The target is L1c, from Saccharomycetales.

Target sequence: MAPNTSRKQKITKTFTVDVSSPVENGVFDPAAYAKYLIDHIKVEGAVGNLGNAVTVQENGSVVTVVSTTKFSGKYLKYLTKKYLKKNQLRDWIRFVSTKTNEYKLSFYQVTPEDEEEDEE

Starting nanobody, numbered sequentially along the chain: QVQLQESGGGLVQPGGSLRLSCAASGSSIKNNILGWYRQAPGKQREQVATILVNGKALYADSVKGRFTISRDNAKNTVYLQMNSLKPEDTAVYYCNALTRIARYRLSRSWGQGTQVTVSS

Modelled complex:
Amino acid sequence: MAPNTSRKQKITKTFTVDVSSPVENGVFDPAAYAKYLIDHIKVEGAVGNLGNAVTVQENGSVVTVVSTTKFSGKYLKYLTKKYLKKNQLRDWIRFVSTKTNEYKLSFYQVTPEDEEEDEE
Amino acid sequence: QVQLQESGGGLVQPGGSLRLSCAASGSSIKNNILGWYRQAPGKQREQVATILVNGKALYADSVKGRFTISRDNAKNTVYLQMNSLKPEDTAVYYCNALTRIARYRLSRSWGQGTQVTVSS
Repeated sequence: MAPNTSRKQKITKTFTVDVSSPVENGVFDPAAYAKYLIDHIKVEGAVGNLGNAVTVQENGSVVTVVSTTKFSGKYLKYLTKKYLKKNQLRDWIRFVSTKTNEYKLSFYQVTPEDEEEDEE
Repeated sequence: QVQLQESGGGLVQPGGSLRLSCAASGSSIKNNILGWYRQAPGKQREQVATILVNGKALYADSVKGRFTISRDNAKNTVYLQMNSLKPEDTAVYYCNALTRIARYRLSRSWGQGTQVTVSS
């Protein structure tokens, strides 16, 4: 069971954030977001310590984080919400999981589900 | 609900300048994300410039360095300064305001549009 409990295995995880909606609406710069992640992701407790453990790339409107160290979707969500708050976008854009380790940013344009009866 | 009216369009020669204005009424724009979009005949409407609540401006690549968006919250007006105009800038230009109306709900308002024609 726990052959790997006493040492950290290098398991590669890939996380994607589709930022196409806010980009198409002119409120978001994927390169600036990617740079923010590069500058703020902590490895071994320190920012600016990515080395080859974490890479962040943007390709069009998709930002990809590849990690071989402790890095979670919850941590990505946390950093993304901080970025949105810094840019005064937190009240406009939500971070949504579409499936495991895949996310998107979209405007708060969706009517809350408890109001579905009023939808056409 | 904010209502938007564009002005300042017209005919201009290549290399010339125009300043578009978008007067808002019905409510203050100080907490809105504001933008300019354009649509040429037979083409999809495209983002041109956006100004965030904190004054940060974002531009389409095709207009960077030539266009400047600004806002005057006291006059409830948003502007687009267009310099070094090219024939491909010919389009109807629309002002846009994104308003937060509730915790999860946004409203988007459009102006009627103003024609810009760049031709010798």

Every structure and outcome here is a computed prediction, with no binding measured in an experiment.

Step 1 makes the binder edits N54I in CDR2 and R108S in CDR3. N54 packs against target Q88 and hydrogen-bonds to it through its own backbone, while R108 hydrogen-bonds to target N25. The variant ranks worse than the starting design. I54 still rests on Q88, but both bonds are gone, and S108 only grazes target V110. Serine is probably too short to reach N25, though either edit could be responsible.

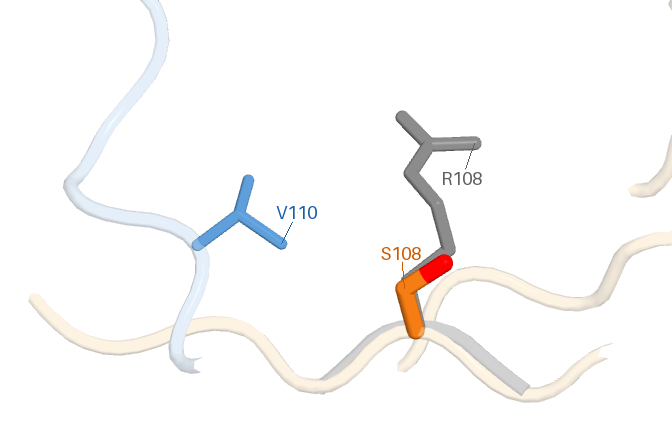
R108S near target V110, with the old binder overlaid on the new pose, the old side chain gray, the new one orange and target residues blue. Each close-up shows one of several predicted models, with close polar atoms joined by dashes; the text goes by what most predictions agree on, which may be fewer bonds.

Step 2 pairs N32T in CDR1 with L58N in CDR2. N32 hardly touches target W92, and L58 lies against target G26 and V27. The result is expected to be a stronger binder and becomes the best design so far. T32 remains peripheral. N58 packs on G26 and hydrogen-bonds to its backbone, while binder T50 loses its own bond there. A polar side chain may suit the exposed backbone of this glycine, but the edits are not tested separately.

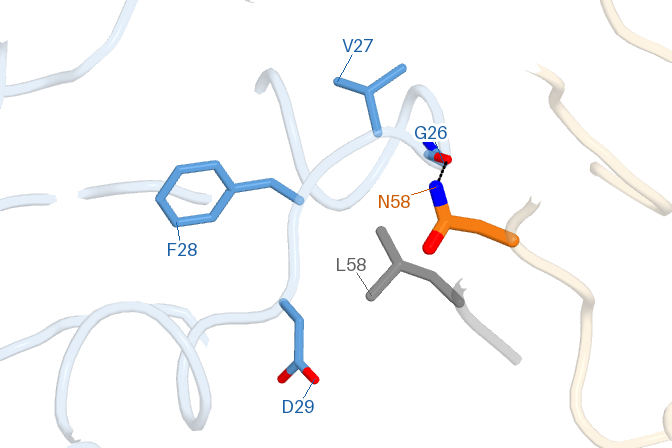
L58N beside target G26, V27, F28 and D29.

Step 3 tries N58S and the CDR3 edit L106I. N58 packs on and bonds to target G26. L106 now lies against target W92, F107, Y108 and V110, with backbone hydrogen bonds to Q109 and T111. The ranking is about level with the best design so far, and neither edit is kept. S58 retains the G26 bond, and I106 holds the three aromatic residues but loses V110 and the backbone bonds. The retained contacts may be the ones that matter most.

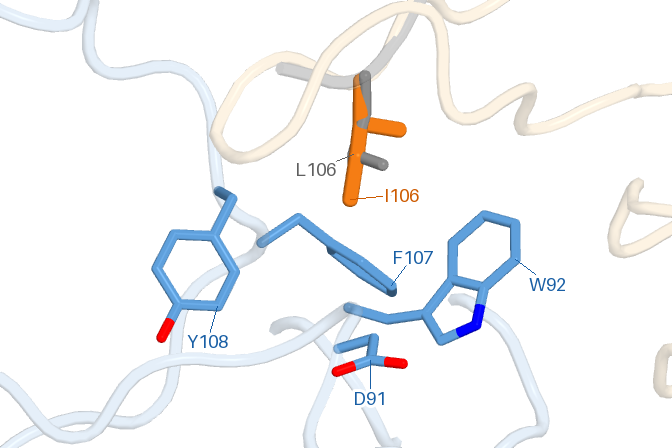
L106I by target D91, W92, F107 and Y108, with the old binder overlaid on the new pose.

Step 4 introduces T32K and S107T at the margins, where binder T32 brushes target W92 and binder S107 brushes target T111. This pair ranks worse and is dropped. K32 is just as loosely placed by W92, and T107 only skims target V110. Such faint contacts do not explain the decline.

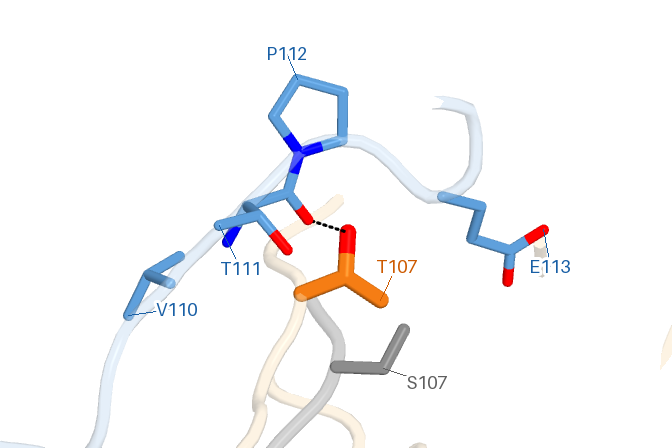
S107T near target V110, T111, P112 and E113.

In step 5 the edits are N31T in CDR1 and T50S in CDR2. N31 has only a glancing contact with target W92, and T50 packs on target G26. A weaker binder is expected, so both are set aside. T31 changes little, while S50 trades the packing for a hydrogen bond to the G26 backbone. Threonine's methyl group may fill useful space, although N31T could also carry the cost.

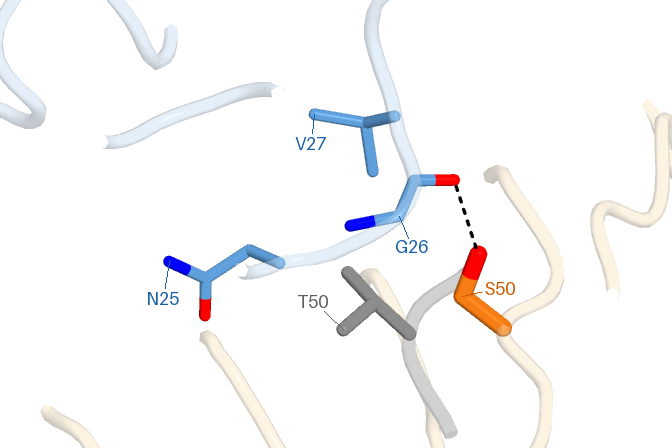
T50S beside target N25, G26 and V27.

Step 6 combines N58F and L106V. N58 bonds to the backbone of target G26, and L106 covers target W92, F107, Y108 and V110 while pairing with the nearby backbone. The combination ranks worse and is discarded. F58 packs on G26 and V27 without the bond, and V106 retains only W92 and Y108. Elsewhere, binder Y37 gains a bond to the backbone of target N25, and binder T50 meets V27. Valine may be too short to span the aromatic patch, and phenylalanine cannot supply the polar contact.

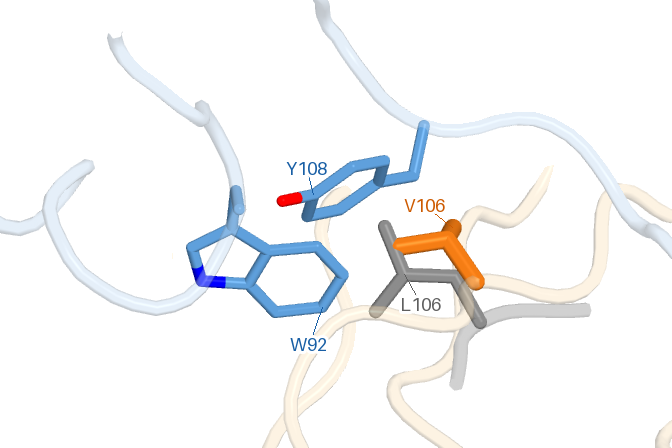
L106V against target W92 and Y108, with the old binder overlaid on the new pose.

Step 7 changes CDR3 with Y104G, S107R and R108T. Y104 packs on target Y108, S107 brushes target T111, and binder R108 bonds to target N25. Against the best design so far it ranks worse, and nothing is carried forward. G104 barely reaches target Y108 and Q109, R107 skims V110 and T111, and T108 packs on V110. That packing apparently cannot make up for losing an aromatic ring and the N25 bond.

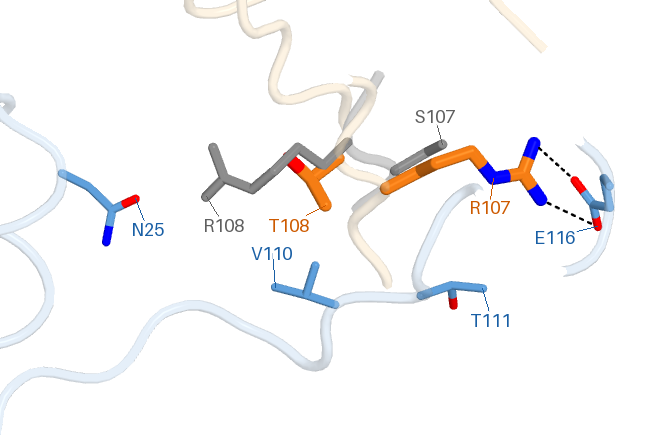
R108T and S107R near target N25, V110, T111 and E116.

Step 8 applies Y104G and R108T with S107 left in place, again replacing the residues that contact target Y108 and N25. This version ranks far worse than the best design so far and is rejected. G104 and T108 sit as they did in step 7. Since S107R is the only difference, it seems to soften the damage. Its light contacts do not show how, though it does restore a positive charge near the target's acidic tail.

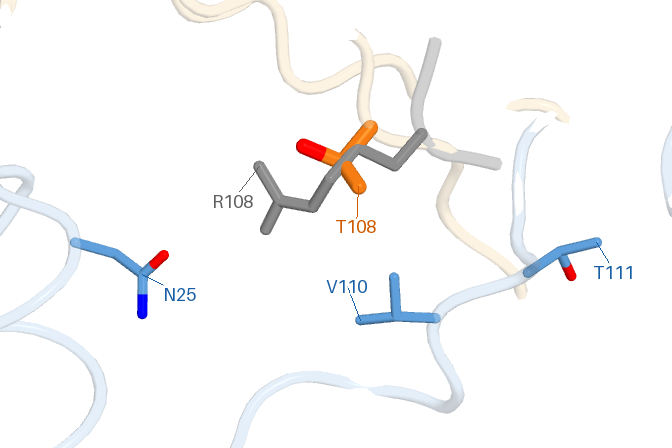
R108T near target N25, V110 and T111.

Step 9 makes Y104F and L106I. Y104 rests on target Y108, and L106 spans target W92, F107, Y108 and V110. Predicted binding is essentially unchanged, and the step 2 design stays. F104 keeps the packing and adds a backbone bond to target Q109. I106 holds W92, F107, V110 and the backbone bonds to Q109 and T111. In this pose, the tyrosine hydroxyl appears dispensable, and isoleucine seems a fair substitute for leucine.

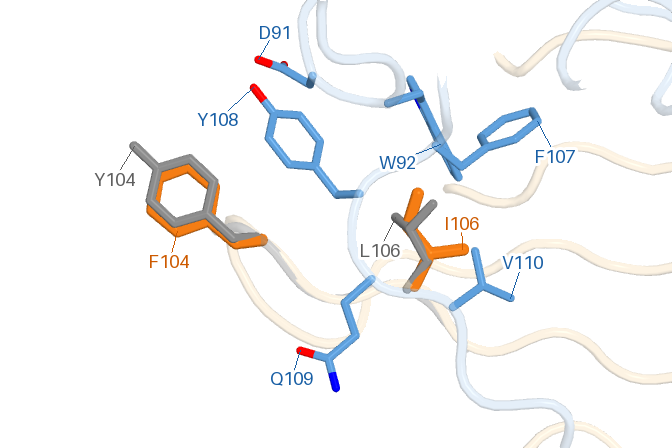
L106I and Y104F among target D91, W92, F107, Y108, Q109 and V110.

Step 10 edits CDR2 with N54Q and N58R. N54 packs on target Q88, and N58 packs on and bonds to target G26. The pair ranks better, and both edits enter the best design so far. Q54 stays on Q88, while R58 gives up the G26 bond and packs on target V27. That bond is evidently optional. Arginine offers a long stem for packing and a charged tip that may suit nearby target D29, but the gain cannot be assigned to it alone.

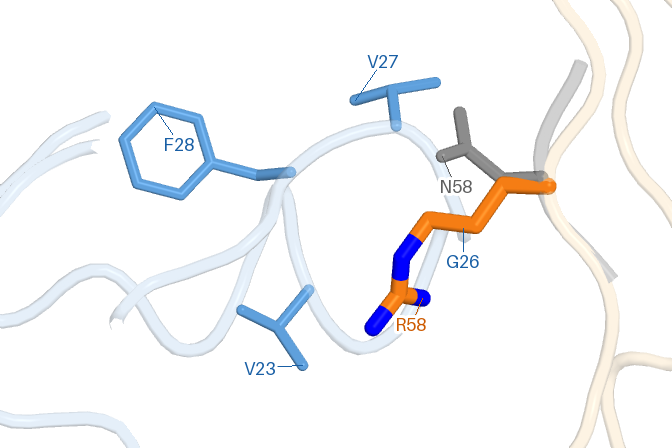
N58R beside target V23, G26, V27 and F28.

Step 11 brings Y104W, R105Q and L106G. Y104 lies on target Y108, R105 hydrogen-bonds to target T111, and L106 covers the patch around target W92 and F107. The design is expected to be a far weaker binder and is not kept. The pose shifts, with W104 packing along target D91 to R94 and bonding to the D91 backbone, while Q105 and G106 barely make contact. Binder T50 loses a bond to the backbone of target N25, and binder V53 leaves W92. Stripping the side chain from position 106 plausibly costs more than tryptophan adds.

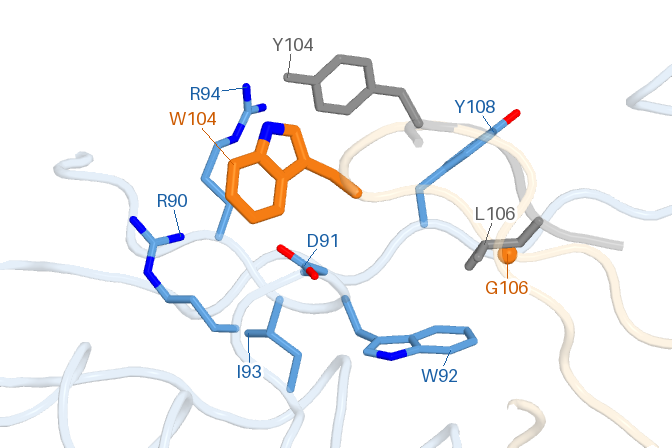
Y104W and L106G near target R90 to R94 and Y108, with the old binder overlaid on the new pose.

Step 12 tests N31S, R105N and L106T. N31 grazes target W92, R105 bonds to target T111, and L106 packs on target W92, F107, Y108 and V110. It ranks far worse, leaving the step 10 design in place. S31 stays marginal, N105 packs on and bonds to V110, and binder Y37 meets target N25. T106 bonds to the backbone of target Y108 but packs only on W92. The new hydrogen bonds probably fail to replace the lost hydrophobic cover.

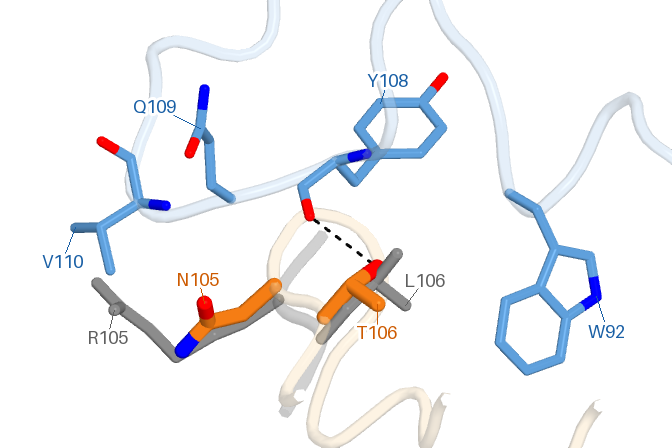
L106T and R105N by target W92, Y108, Q109 and V110, with the old binder overlaid on the new pose.

Step 13 combines T32N, Q54N and L106Y, the first two restoring starting residues. T32 brushes target W92, Q54 packs on target Q88, and L106 occupies the aromatic patch. A stronger binder is expected, and all three edits pass into the best design so far. N32 has no stable contact, and N54 stays on Q88. The pose shifts as Y106 packs on target W92, F107, Y108 and Q109 and forms backbone bonds with Y108 and V110.

Binder Y104 moves off target Y108 toward R90 to R94, binder I101 gains target V110, and binder T50 switches its bond from target N25 to G26. Binder V53 leaves W92, and binder R103 comes near the like charge of target R90. A ring that fits among the target's aromatics is the likeliest source of the gain, though it is not isolated.

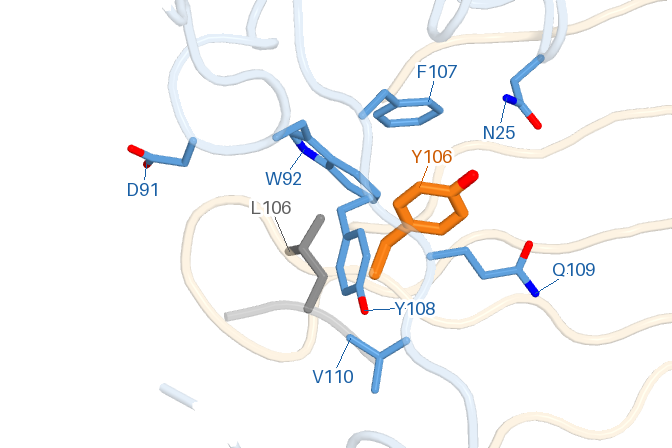
L106Y among target N25, D91, W92 and F107 to V110.

Step 14 makes I101V, Y104F and Y106E. I101 packs on target V110. Y104 hydrogen-bonds to target R90, pairs with the D91 backbone and packs on D91, I93 and R94, while Y106 fills the aromatic patch. The variant ranks far worse and is dropped. No reliable pose emerges, so new contacts cannot be described. A carboxylate in that hydrophobic patch is a plausible cause, and Y104F also removes a hydroxyl that may now matter.

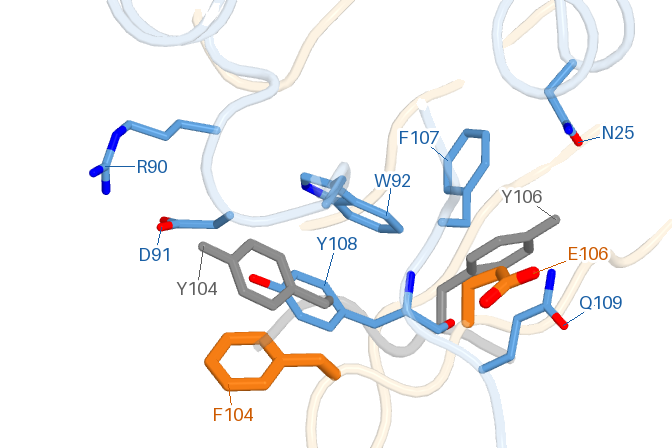
Y106E and Y104F with target N25, R90 to W92 and F107 to Q109.

Step 15 tries Y106L and R108S. Y106 packs on target W92 and F107 to Q109, and binder R108 bonds to target N25. Compared with the step 13 design it ranks worse, and neither edit stays. The pose shifts and L106 resumes its earlier contacts, while S108 only skims target V110, T111 and E113. Binder Y37, Q47 and T50 engage N25, but T50 loses target G26 and binder I101 loses V110. Tyrosine may be what holds the newer arrangement, though the missing arginine could also contribute.

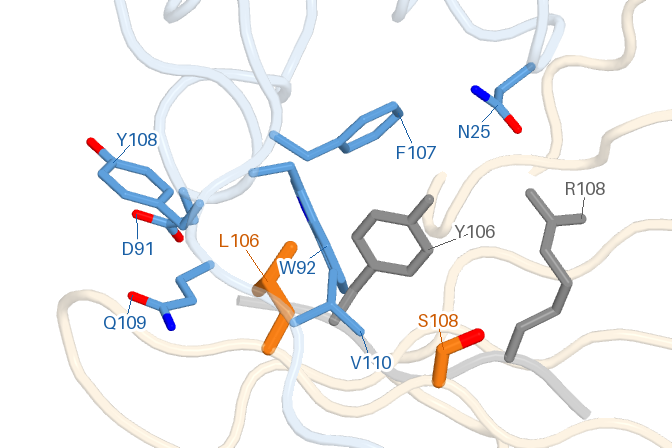
Y106L and R108S near target N25, D91, W92 and F107 to V110.

Step 16 introduces Y104G and Y106N, replacing the ring along target R90 to R94 and the ring on the W92 patch. The design is expected to bind far more weakly and is discarded. G104 forms backbone bonds with target W92, S106 and Y108. N106 keeps the backbone pairing with target Y108 and V110 but packs only on Q109. Binder R58 and R103 also lose their packing on target F28 and D91, respectively. Backbone bonds seem unable to compensate for the missing rings.

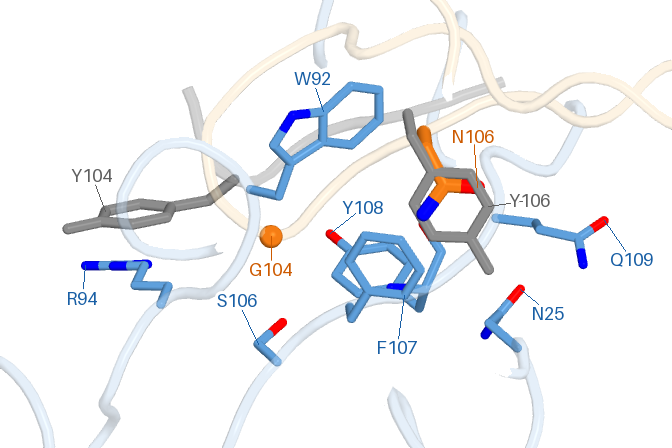
Y106N and Y104G near target N25, W92, R94 and S106 to Q109.

Step 17 pairs R105K with Y106L. R105 packs on target Y108 and V110, and Y106 lies on the aromatic patch with its backbone bonded to those same residues. This ranks far worse, and both edits are dropped. K105 makes only fleeting contacts, and L106 keeps target W92, F107 and Y108 without the backbone bonds. Binder I101 leaves V110 and binder T50 loses its bond to target G26, despite new bonds from T50 and Y37 to target N25. Lysine preserves the charge, so arginine's broad, flat tip may matter, although Y106L confounds the comparison.

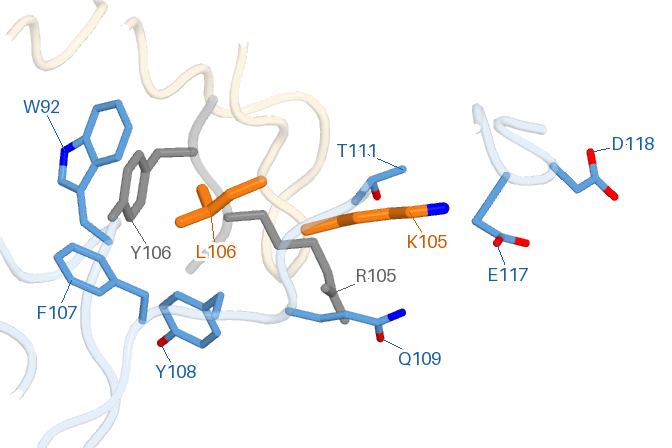
Y106L and R105K near target W92, F107 to Q109, T111, E117 and D118.

The best design overall comes from step 13. It ranks far better than the start, has a confidently predicted interface, and differs only by L58R and L106Y.

Final sequence: QVQLQESGGGLVQPGGSLRLSCAASGSSIKNNILGWYRQAPGKQREQVATILVNGKARYADSVKGRFTISRDNAKNTVYLQMNSLKPEDTAVYYCNALTRIARYRYSRSWGQGTQVTVSS

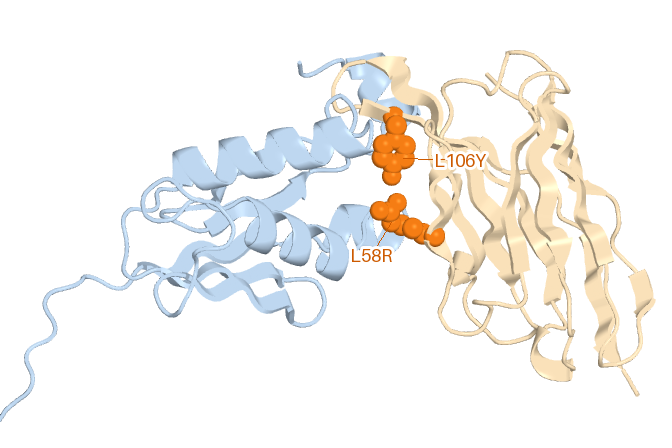
The final complex, with the target pale blue, the binder pale orange and the side chains that differ from the start as orange spheres.

The predictions favor a binder that covers target W92, F107 and Y108 with large hydrophobic side chains. Binder I33, L98 and R100 surround W92, and position 106 does best with tyrosine, whose backbone also pairs with the target. Leucine and isoleucine perform similarly to each other there, while every variant with a smaller or acidic residue ranks worse. Alongside it, the predictions favor keeping Y104 against target R90 to R94, R105 on target Y108 and V110, and binder R108 within reach of target N25. Binder R103 forms a salt bridge with target D91, though it was never edited.

On the other side, binder Q47, T50 and L52 cover target G26 and V27, and binder K56 and N54 meet target N87 and Q88. Position 58 accepts polar residues, and the favored design has an arginine there lying on target F28 and D29. The predictions argue against glycine at 104, shortening the arginines at 105 and 108, and trading aromatic packing for extra hydrogen bonds. Because the edits always come in groups, these preferences for single positions remain inferences.